Q: The target is a DUF4939 domain-containing protein from Cyprinoidei, possibly a single domain of it: MARPASFSGEAALCSGFLLQCSLYLEMQPHLFVTDRAKVSFIISLLSGRALQWAEALWTAQSPQIHSLEGFVKHFREVFGQSTTE

The starting antibody Fv, numbered sequentially along each chain, is: VH: QVQLVQSGAEVKKPGASVKVSCKASGYTSEYDFFSWVRQAPGQGIEWMGWIFLKGNLINYAQKVQGRVTMTTDRSTSTAYMDLRSLRSDDTAVYYCARDGDDDDSSSSKDYYMAVWGQGTTVTVSS VL: DVVMTQSPLSLPVTLGQPASISCRSSQSLLDSSGNNFLNWFQQRPGQSPRRLIYKASNRASGVPDRFSGSGSGTDFTLKISRVEAEDVGFYYCMQALRVPDTFGGGTKVEIK

Predicted structure:
């Protein structure tokens, strides 16, 4: 499976980006054993403001970077579309 | 639509502090990126940092780190920039800017500094 | 820090004629998806900056089609196909790929 394209903060692309990341991680469970490895992979695909956001979380030692579920939930809150709210 | 309204002009002496406010009206999110920049007279634009409206994440530019504190008040959708130990070379117009479009559905964060405040003139003179 | 260099610093133009402003970055602004993290802003006399172009070549909403951006990597150009009186002011390029966000020194467009 091809490596997902990078994400910079375009809200319309957020759900598709996360789906591609999820599928990539599921296809290679032996490479991504821990949640930290999975979160690190997603961060490696970030650019622009999305990367700056991840850098700020890392510097603050935020608990969201320690679990995949928490990171993805927060990621959607920050970068996802807000049309239902 | 989103508007950013800043506090009024300030005249300060060297060594004092200034706190500039930037109130957002219209659609806002607690995860909006608010940037602060400044423009000295006859000069270009210098970035000072960004803060989430939620207030829990901040990046400061190295040049102003240690003298600036950025805070927010989520209940009023207001961002603040407090600059301490003022020097004459801090004289500038200070702007806030928010990422995203200026309409009610502006959730994309890669539309950098799409909405700007009117600016706040800070004059530091003895 | 990514250094942004604009030229020319001053650009006198005749009404109705084209104008071209160059911006060069010290590092590539291209990400792995092929996006260029280069923005152009206009600042009319006495006003706040206004975004014109994002991601090197996309016009922001409400920006007239006489404005266009081009370039990739480290070299970028803003063009005004036919300058109008309302186009007088300063133009800035900016990158937001890496902290700190950095602006070019500006180009003053004026009618001669």
């Amino acid at each position: 499976m091809a490596r997902p394209a990078s994400f910079s903060g375009e809200a319309a692309l957020c759900s598709g980006f996360l789906l591609q990341c999820s599928l990539y991680l599921e296809m290679q469970p032996h490479l991504f054993v821990t949640d930290r490895a999975k979160v690190s992979f997603i961060i490696s695909l970030l650019s622009g403001r999305a990367l700056q956001w991840a850098e700020a979380l890392w510097t603050a030692q935020s608990p969201q970077i320690h679990s995949l579920e928490g990171f993805v939930k927060h990621f959607r809150e920050v970068f996802g579309q807000s049309t239902t709210e | 639509q989103v508007q950013l309204v800043q506090s009024g002009a300030e005249v300060k002496k060297p060594g004092a502090s200034v706190k500039v406010s930037c109130k957002a009206s219209g659609y806002t999110s607690e995860y909006d990126f608010f940037s602060w920049v400044r423009q000295a007279p006859g000069q270009g634009i210098e970035w000072m940092g960004w803060i989430f409206l939620k207030g829990n994440l901040i990046n400061y530019a190295q040049k102003v780190q240690g003298r600036v504190t950025m805070t927010t008040d989520r209940s009023t959708s207001t961002a603040y920039m407090d600059l301490r130990s003022l020097r004459s070379d801090d004289t500038a117009v200070y702007y806030c800017a928010r990422d995203g479009d200026d309409d009610d559905s502006s959730s994309s964060k890669d539309y950098y500094m799409a909405v700007w405040g009117q600016g706040t003139t800070v004059t530091v003179s003895s | 820090d990514v250094v942004m260099t604009q030229s020319p610093l001053s650009l006198p133009v005749t009404l109705g004629q084209p104008a071209s402003i160059s911006c060069r970055s010290s590092q590539s602004l291209l990400d792995s998806s092929g996006n260029n993290f280069l923005n152009w802003f206009q600042q009319r006399p006495g006003q706040s900056p206004r975004r014109l172009i994002y991601k090197a070549s996309n016009r922001a909403s409400g920006v007239p089609d006489r404005f266009s951006g081009s370039g990739s990597g480290t070299d970028f150009t803003l063009k005004i196909s036919r300058v109008e009186a309302e186009d007088v002011g300063f133009y800035y390029c900016m990158q937001a790929l890496r902290v700190p966000d950095t602006f070019g020194g500006g180009t003053k467009v004026e009618i001669k």

A: All structures and binding changes here come from a model's predictions, not from measurement.

Q: What does light-chain D31Y/A96Y, in CDR-L1 and CDR-L3, do?

A: It is predicted to diminish binding sharply. In the parent, light-chain D31 hydrogen-bonds to target S6 and S47, and the backbone of light-chain A96 to target Q52. The mutant cannot be placed reliably on the target. The tyrosines may be too bulky, but this pair cannot separate their effects.

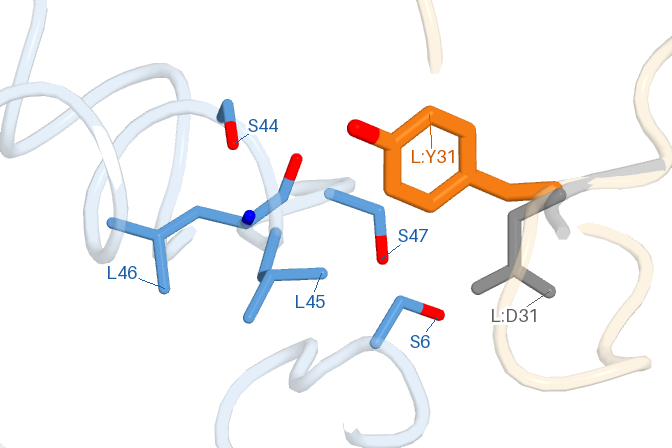
Light-chain D31Y is overlaid on the parent's pose near target S6 and S47, with the old side chain gray, the new one orange and target residues blue. Throughout, dashed lines are the polar contacts of just the one model drawn; the text follows the consensus of the predictions, so the two can differ.

Q: What about heavy-chain S108D in CDR-H3 with light-chain L97F in CDR-L3?

A: Predicted affinity is about the same, so the parent stays. Like the serine, heavy-chain D108 rests against target E10 and hydrogen-bonds to the backbone of target A11. Light-chain F97 lies against target S47, which the leucine only brushes, with no evident benefit.

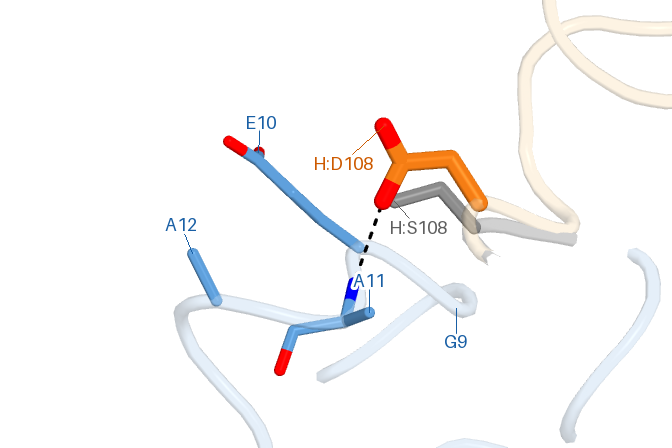
Heavy-chain S108D is shown with target G9, E10, A11 and A12.

Q: And light-chain L30Q/V99N, in CDR-L1 and CDR-L3?

A: This mutant is predicted to bind better and becomes the parent. Light-chain V99 simply leans on target Q52. Asparagine keeps that contact and adds hydrogen bonds to target E55 and the Q52 backbone, so an amide seems to suit this polar stretch of helix. Light-chain position 30 has no lasting contact either way. That makes V99N the likelier cause, though it is never tested alone.

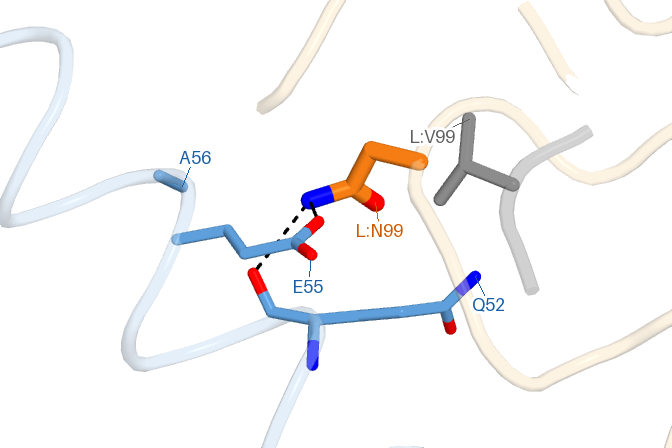
Light-chain V99N is shown with target Q52, E55 and A56.

Q: How does light-chain S33H, in CDR-L1, fare?

A: Predicted affinity is lower, and the swap is dropped. The serine hydrogen-bonds to both the side chain and backbone of target S6. Histidine lies against target A5 and S6 but keeps only the backbone bond, suggesting that a small hydroxyl fits this loop better than a ring.

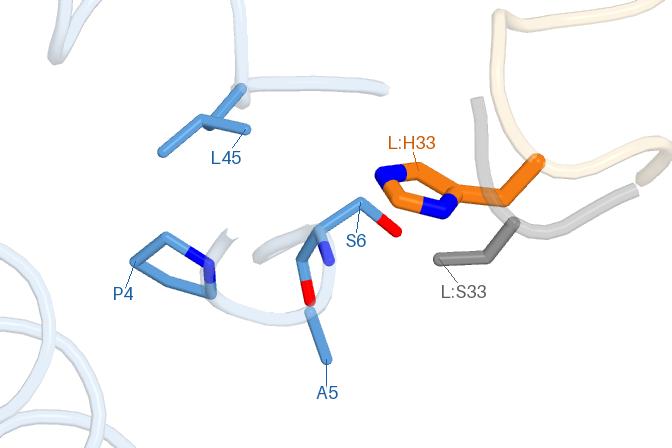
Light-chain S33H is shown with target P4, A5, S6 and L45.

Q: What happens with heavy-chain L57F, in CDR-H2?

A: It is predicted to bind worse, so leucine stays. Both side chains cover the hydrophobic patch of target W53, A56 and L57. However, nearby heavy-chain F52 loses its hold on target R49 and W53, so the added ring may crowd its neighbor without reaching anything new.

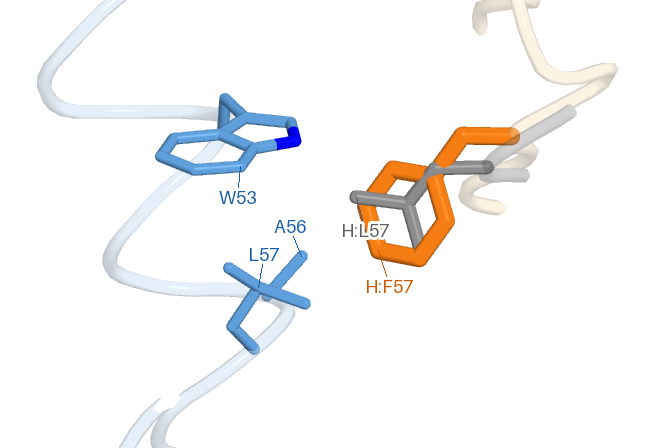
Heavy-chain L57F is shown with target W53, A56 and L57.

Q: What does heavy-chain S108R do in CDR-H3?

A: It is predicted to be tolerated, with no gain, and is not kept. The serine makes no consistent contact in this parent, and arginine only grazes target E10. Despite their opposite charges, no salt bridge appears.

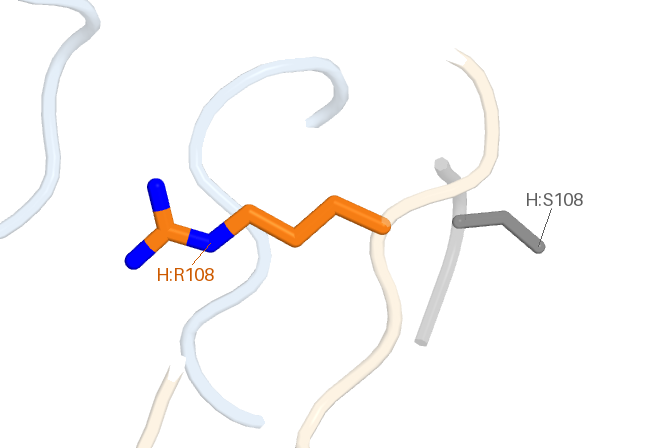
Heavy-chain S108R is shown with the parent overlaid on the mutant's pose and no target residue near enough to draw.

Q: How about light-chain F37H, in CDR-L1?

A: It is predicted to boost binding and is carried forward. Phenylalanine sits against target S8, S47 and G48, whereas histidine hardly reaches S8. The pose shifts: heavy-chain Y31 now meets target E77 and V78, and heavy-chain F33 meets target F79, while heavy-chain W50 and F52 give up some contacts. The smaller, more polar ring may let the antibody settle more favorably.

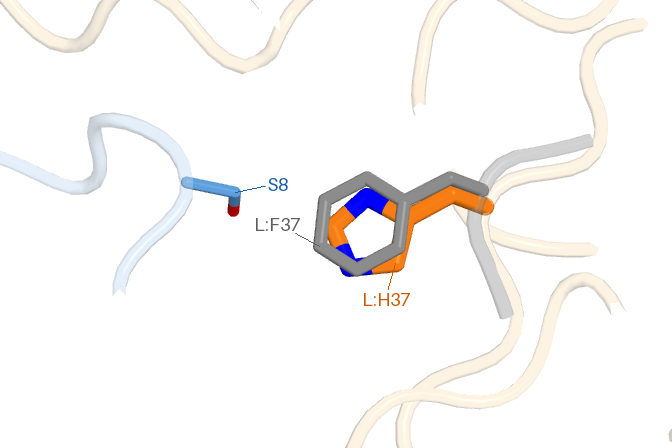
Light-chain F37H is shown near target S8, with the parent overlaid on the mutant's pose.

Q: What comes of heavy-chain D99L/D110K, both in CDR-H3?

A: The pair is predicted to be severely damaging and is discarded. In the parent, heavy-chain D99 forms a salt bridge with target R49, and heavy-chain D110 hydrogen-bonds to target S8, close to the like-charged target E10. The mutant has no dependable pose. Leucine cannot pair with arginine's charge, a plausible cause, but the lysine could also contribute.

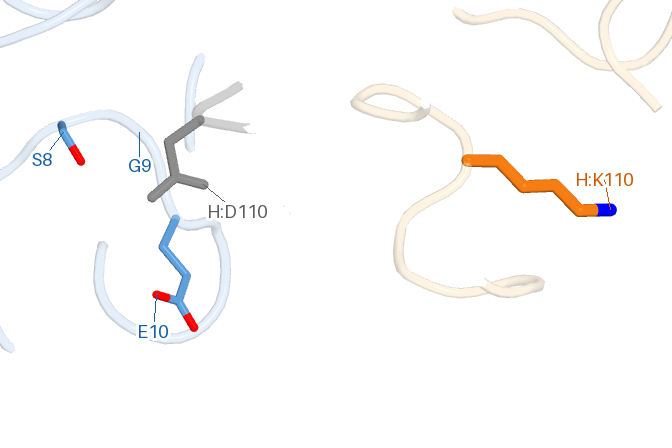
Heavy-chain D110K is overlaid on the parent's pose near target S8, G9 and E10.

Q: And light-chain L97F by itself?

A: Predicted affinity is essentially unchanged, and leucine remains. Either residue touches target S47 and forms a backbone-to-backbone hydrogen bond with target G48, which needs no particular side chain.

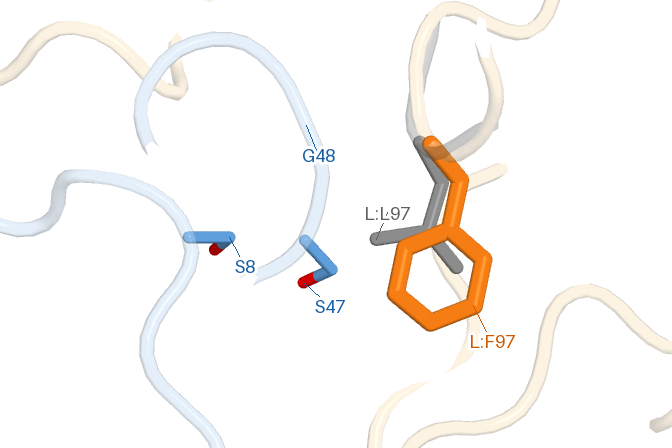
Light-chain L97F is shown with target S8, S47 and G48.

Q: What about heavy-chain D110Y/Y112F, in CDR-H3?

A: This mutant is predicted to bind much worse and is set aside. Heavy-chain F112 lies against target R49 just as the tyrosine does. Heavy-chain Y110 still touches target E10 but loses aspartate's hydrogen bond to target S8 and its contact with target G9. That points toward D110Y, although the swaps are not separated.

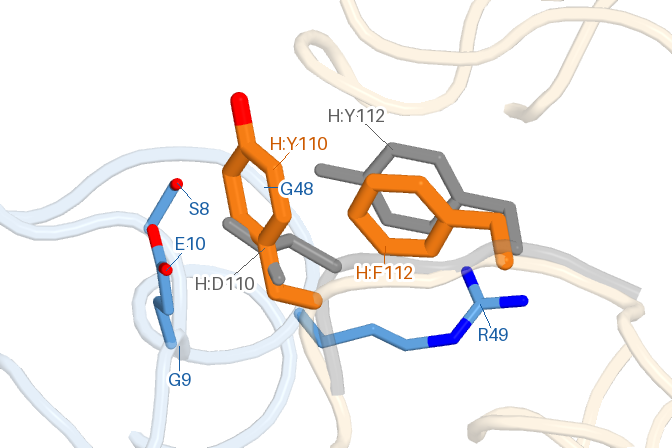
Heavy-chain D110Y/Y112F is shown with target S8, G9, E10, G48 and R49.

Q: How does heavy-chain S35Y, in CDR-H1, turn out?

A: Predicted affinity is far lower, so serine stays. Tyrosine keeps the serine's hydrogen bond to target R49 and also presses against it. Despite some gains elsewhere, heavy-chain W50 loses contact with target R49, heavy-chain F33 with target F79, and heavy-chain N59 with target Q52. The space around the arginine is probably too tight for another ring.

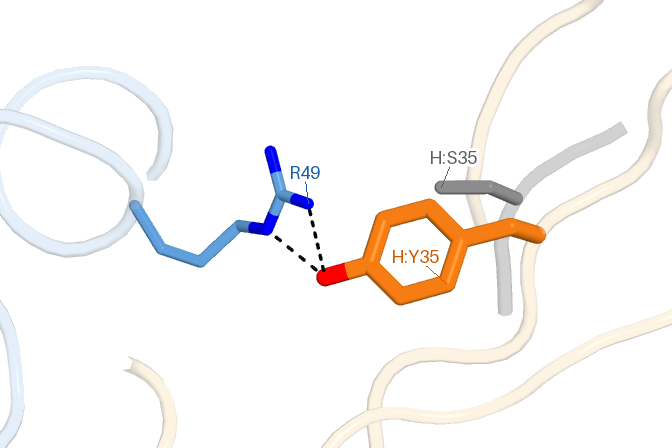
Heavy-chain S35Y is shown with target R49.

Q: What does light-chain D31Y do alone?

A: It is predicted to be highly damaging and is not kept. The aspartate only skims target S6 in this parent, yet with tyrosine no reliable pose emerges. Since both mutants carrying this swap behave alike, added bulk or lost charge seems a likelier cause than any particular broken bond.

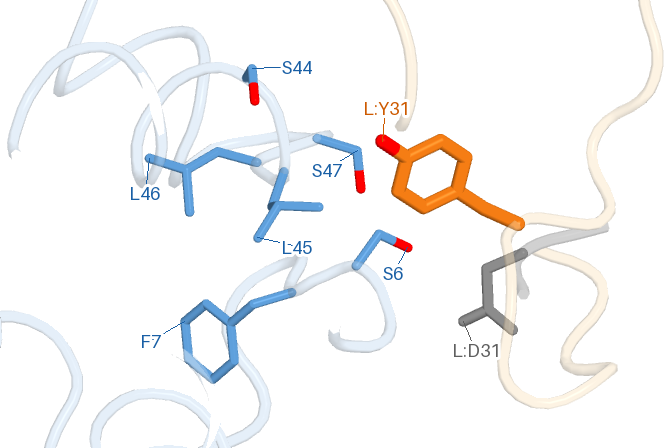
Light-chain D31Y is overlaid on the parent's pose near target S6, F7 and S44 through S47.

Q: And heavy-chain F52L, in CDR-H2?

A: The swap is predicted to be advantageous, giving a new parent. Phenylalanine rests on target W53 and V78, while leucine scarcely touches W53. Heavy-chain F33 picks up the contact with target V78, so a smaller residue may leave that ring room to fit the hydrophobic surface.

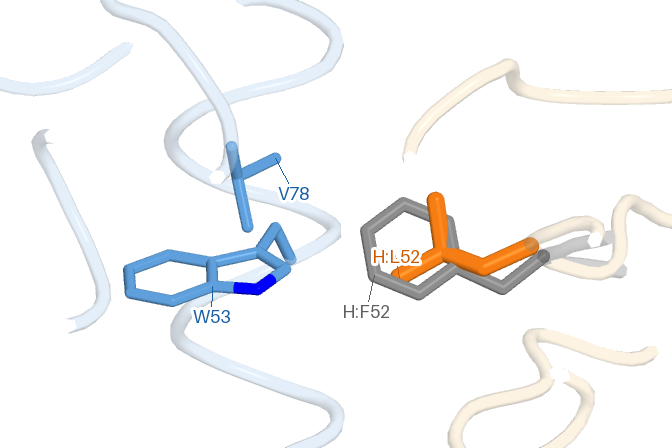
Heavy-chain F52L is shown with target W53 and V78.

Q: What about heavy-chain A114G in CDR-H3 with light-chain L97F?

A: The pair is predicted to be neutral, and the parent stands. Neither alanine nor glycine at heavy-chain position 114 engages the target consistently, and light-chain F97 reproduces leucine's contacts with target S47 and G48.

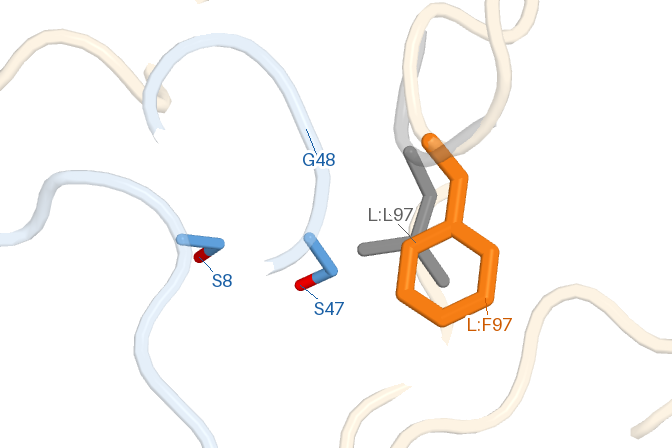
Light-chain L97F is shown beside target S8, S47 and G48.

Q: What happens with heavy-chain Y31Q, in CDR-H1?

A: It is predicted to diminish binding greatly, so tyrosine stays. The tyrosine hydrogen-bonds to target E77 and lies against E77 and V78. With glutamine the pose changes, and the residue meets target A11 and the backbone of target G80 instead. Heavy-chain F33 and W50 both lose target W53, suggesting that the tyrosine helps hold these rings on the hydrophobic patch.

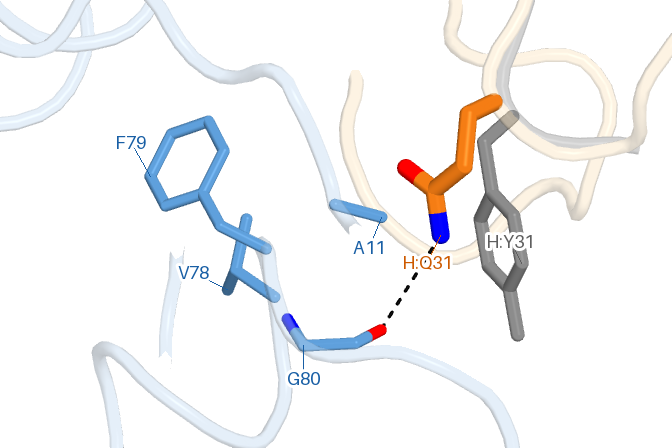
Heavy-chain Y31Q is shown near target A11, V78, F79 and G80, with the parent overlaid on the mutant's pose.

Q: How does light-chain L97F alone fare in this parent?

A: It is again predicted to be tolerated without benefit, and is left out. The contact with target S47 and the backbone bond to target G48 persist, and the ring finds no new partner.

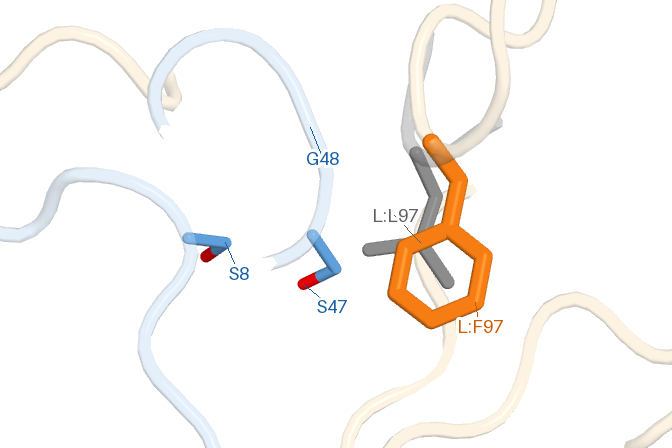
Light-chain L97F is shown next to target S8, S47 and G48.

Q: And heavy-chain T28V, in CDR-H1?

A: Predicted affinity stays about level, so threonine is retained. Neither residue has a stable contact with the target, which likely explains why exchanging a hydroxyl for a methyl matters little.

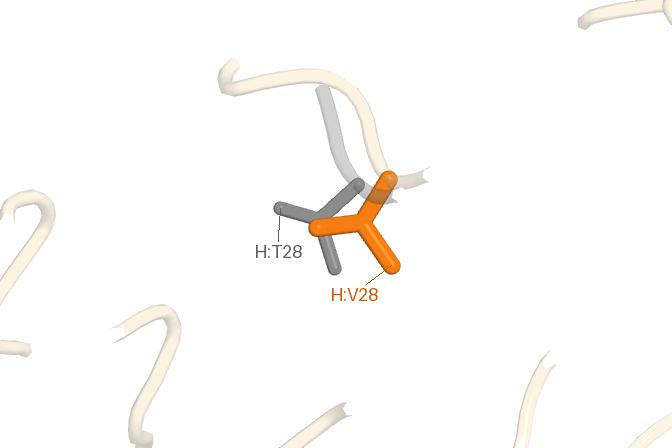
Heavy-chain T28V is shown with no target residue near enough to draw.

Q: What does heavy-chain K109F do in CDR-H3?

A: It is predicted to bind worse and is dropped. Phenylalanine keeps lysine's backbone bond to target G9 and its contacts with target R49 and F79, and even reaches target V78. The contacts do not explain the decline.

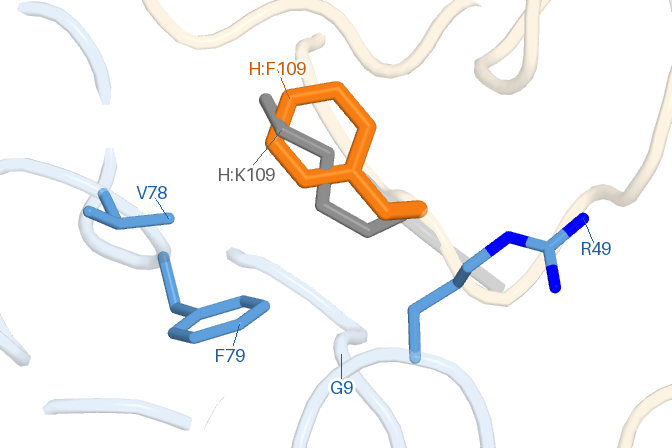
Heavy-chain K109F is shown with target G9, R49, V78 and F79.

Q: Which design is best overall?

A: The one carrying light-chain L30Q/F37H/V99N and heavy-chain F52L, which is predicted to bind far better than the start, with a confidently modelled interface: VH: QVQLVQSGAEVKKPGASVKVSCKASGYTSEYDFFSWVRQAPGQGIEWMGWILLKGNLINYAQKVQGRVTMTTDRSTSTAYMDLRSLRSDDTAVYYCARDGDDDDSSSSKDYYMAVWGQGTTVTVSS VL: DVVMTQSPLSLPVTLGQPASISCRSSQSLQDSSGNNHLNWFQQRPGQSPRRLIYKASNRASGVPDRFSGSGSGTDFTLKISRVEAEDVGFYYCMQALRNPDTFGGGTKVEIK

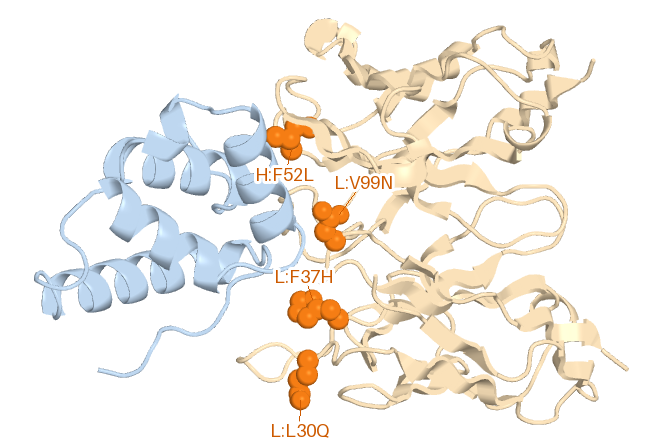
The final complex is shown with the target pale blue, the antibody pale orange and the changed side chains as orange spheres.

Q: What does this target want from a binder?

A: The predictions favor surrounding target R49 with acids, at heavy-chain D99 and light-chain D101, and a small hydroxyl at heavy-chain S35. The hydrophobic surface of target W53, A56, L57, V78 and F79 suits rings at heavy-chain F33 and W50, with leucine preferred over phenylalanine at heavy-chain 52 and 57. Heavy-chain Y31 appears to anchor its edge at target E77.

Target Q52 and E55 are matched by polar partners, including light-chain N99 and heavy-chain N59. Along the target loop from S6 to E10, the predictions favor serine at light-chain 33, histidine at light-chain 37, lysine at heavy-chain 109 and probably aspartate at heavy-chain 110, while light-chain K55 pairs with target E10.

The main things to avoid are tyrosine at light-chain 31 or heavy-chain 35, glutamine at heavy-chain 31, and probably removing the CDR-H3 aspartates at 99 and 110. The swaps tried at heavy-chain 28, 108 and 114 and light-chain 97 make little predicted difference. Added aromatic bulk never raises predicted affinity here, whereas a smaller side chain can.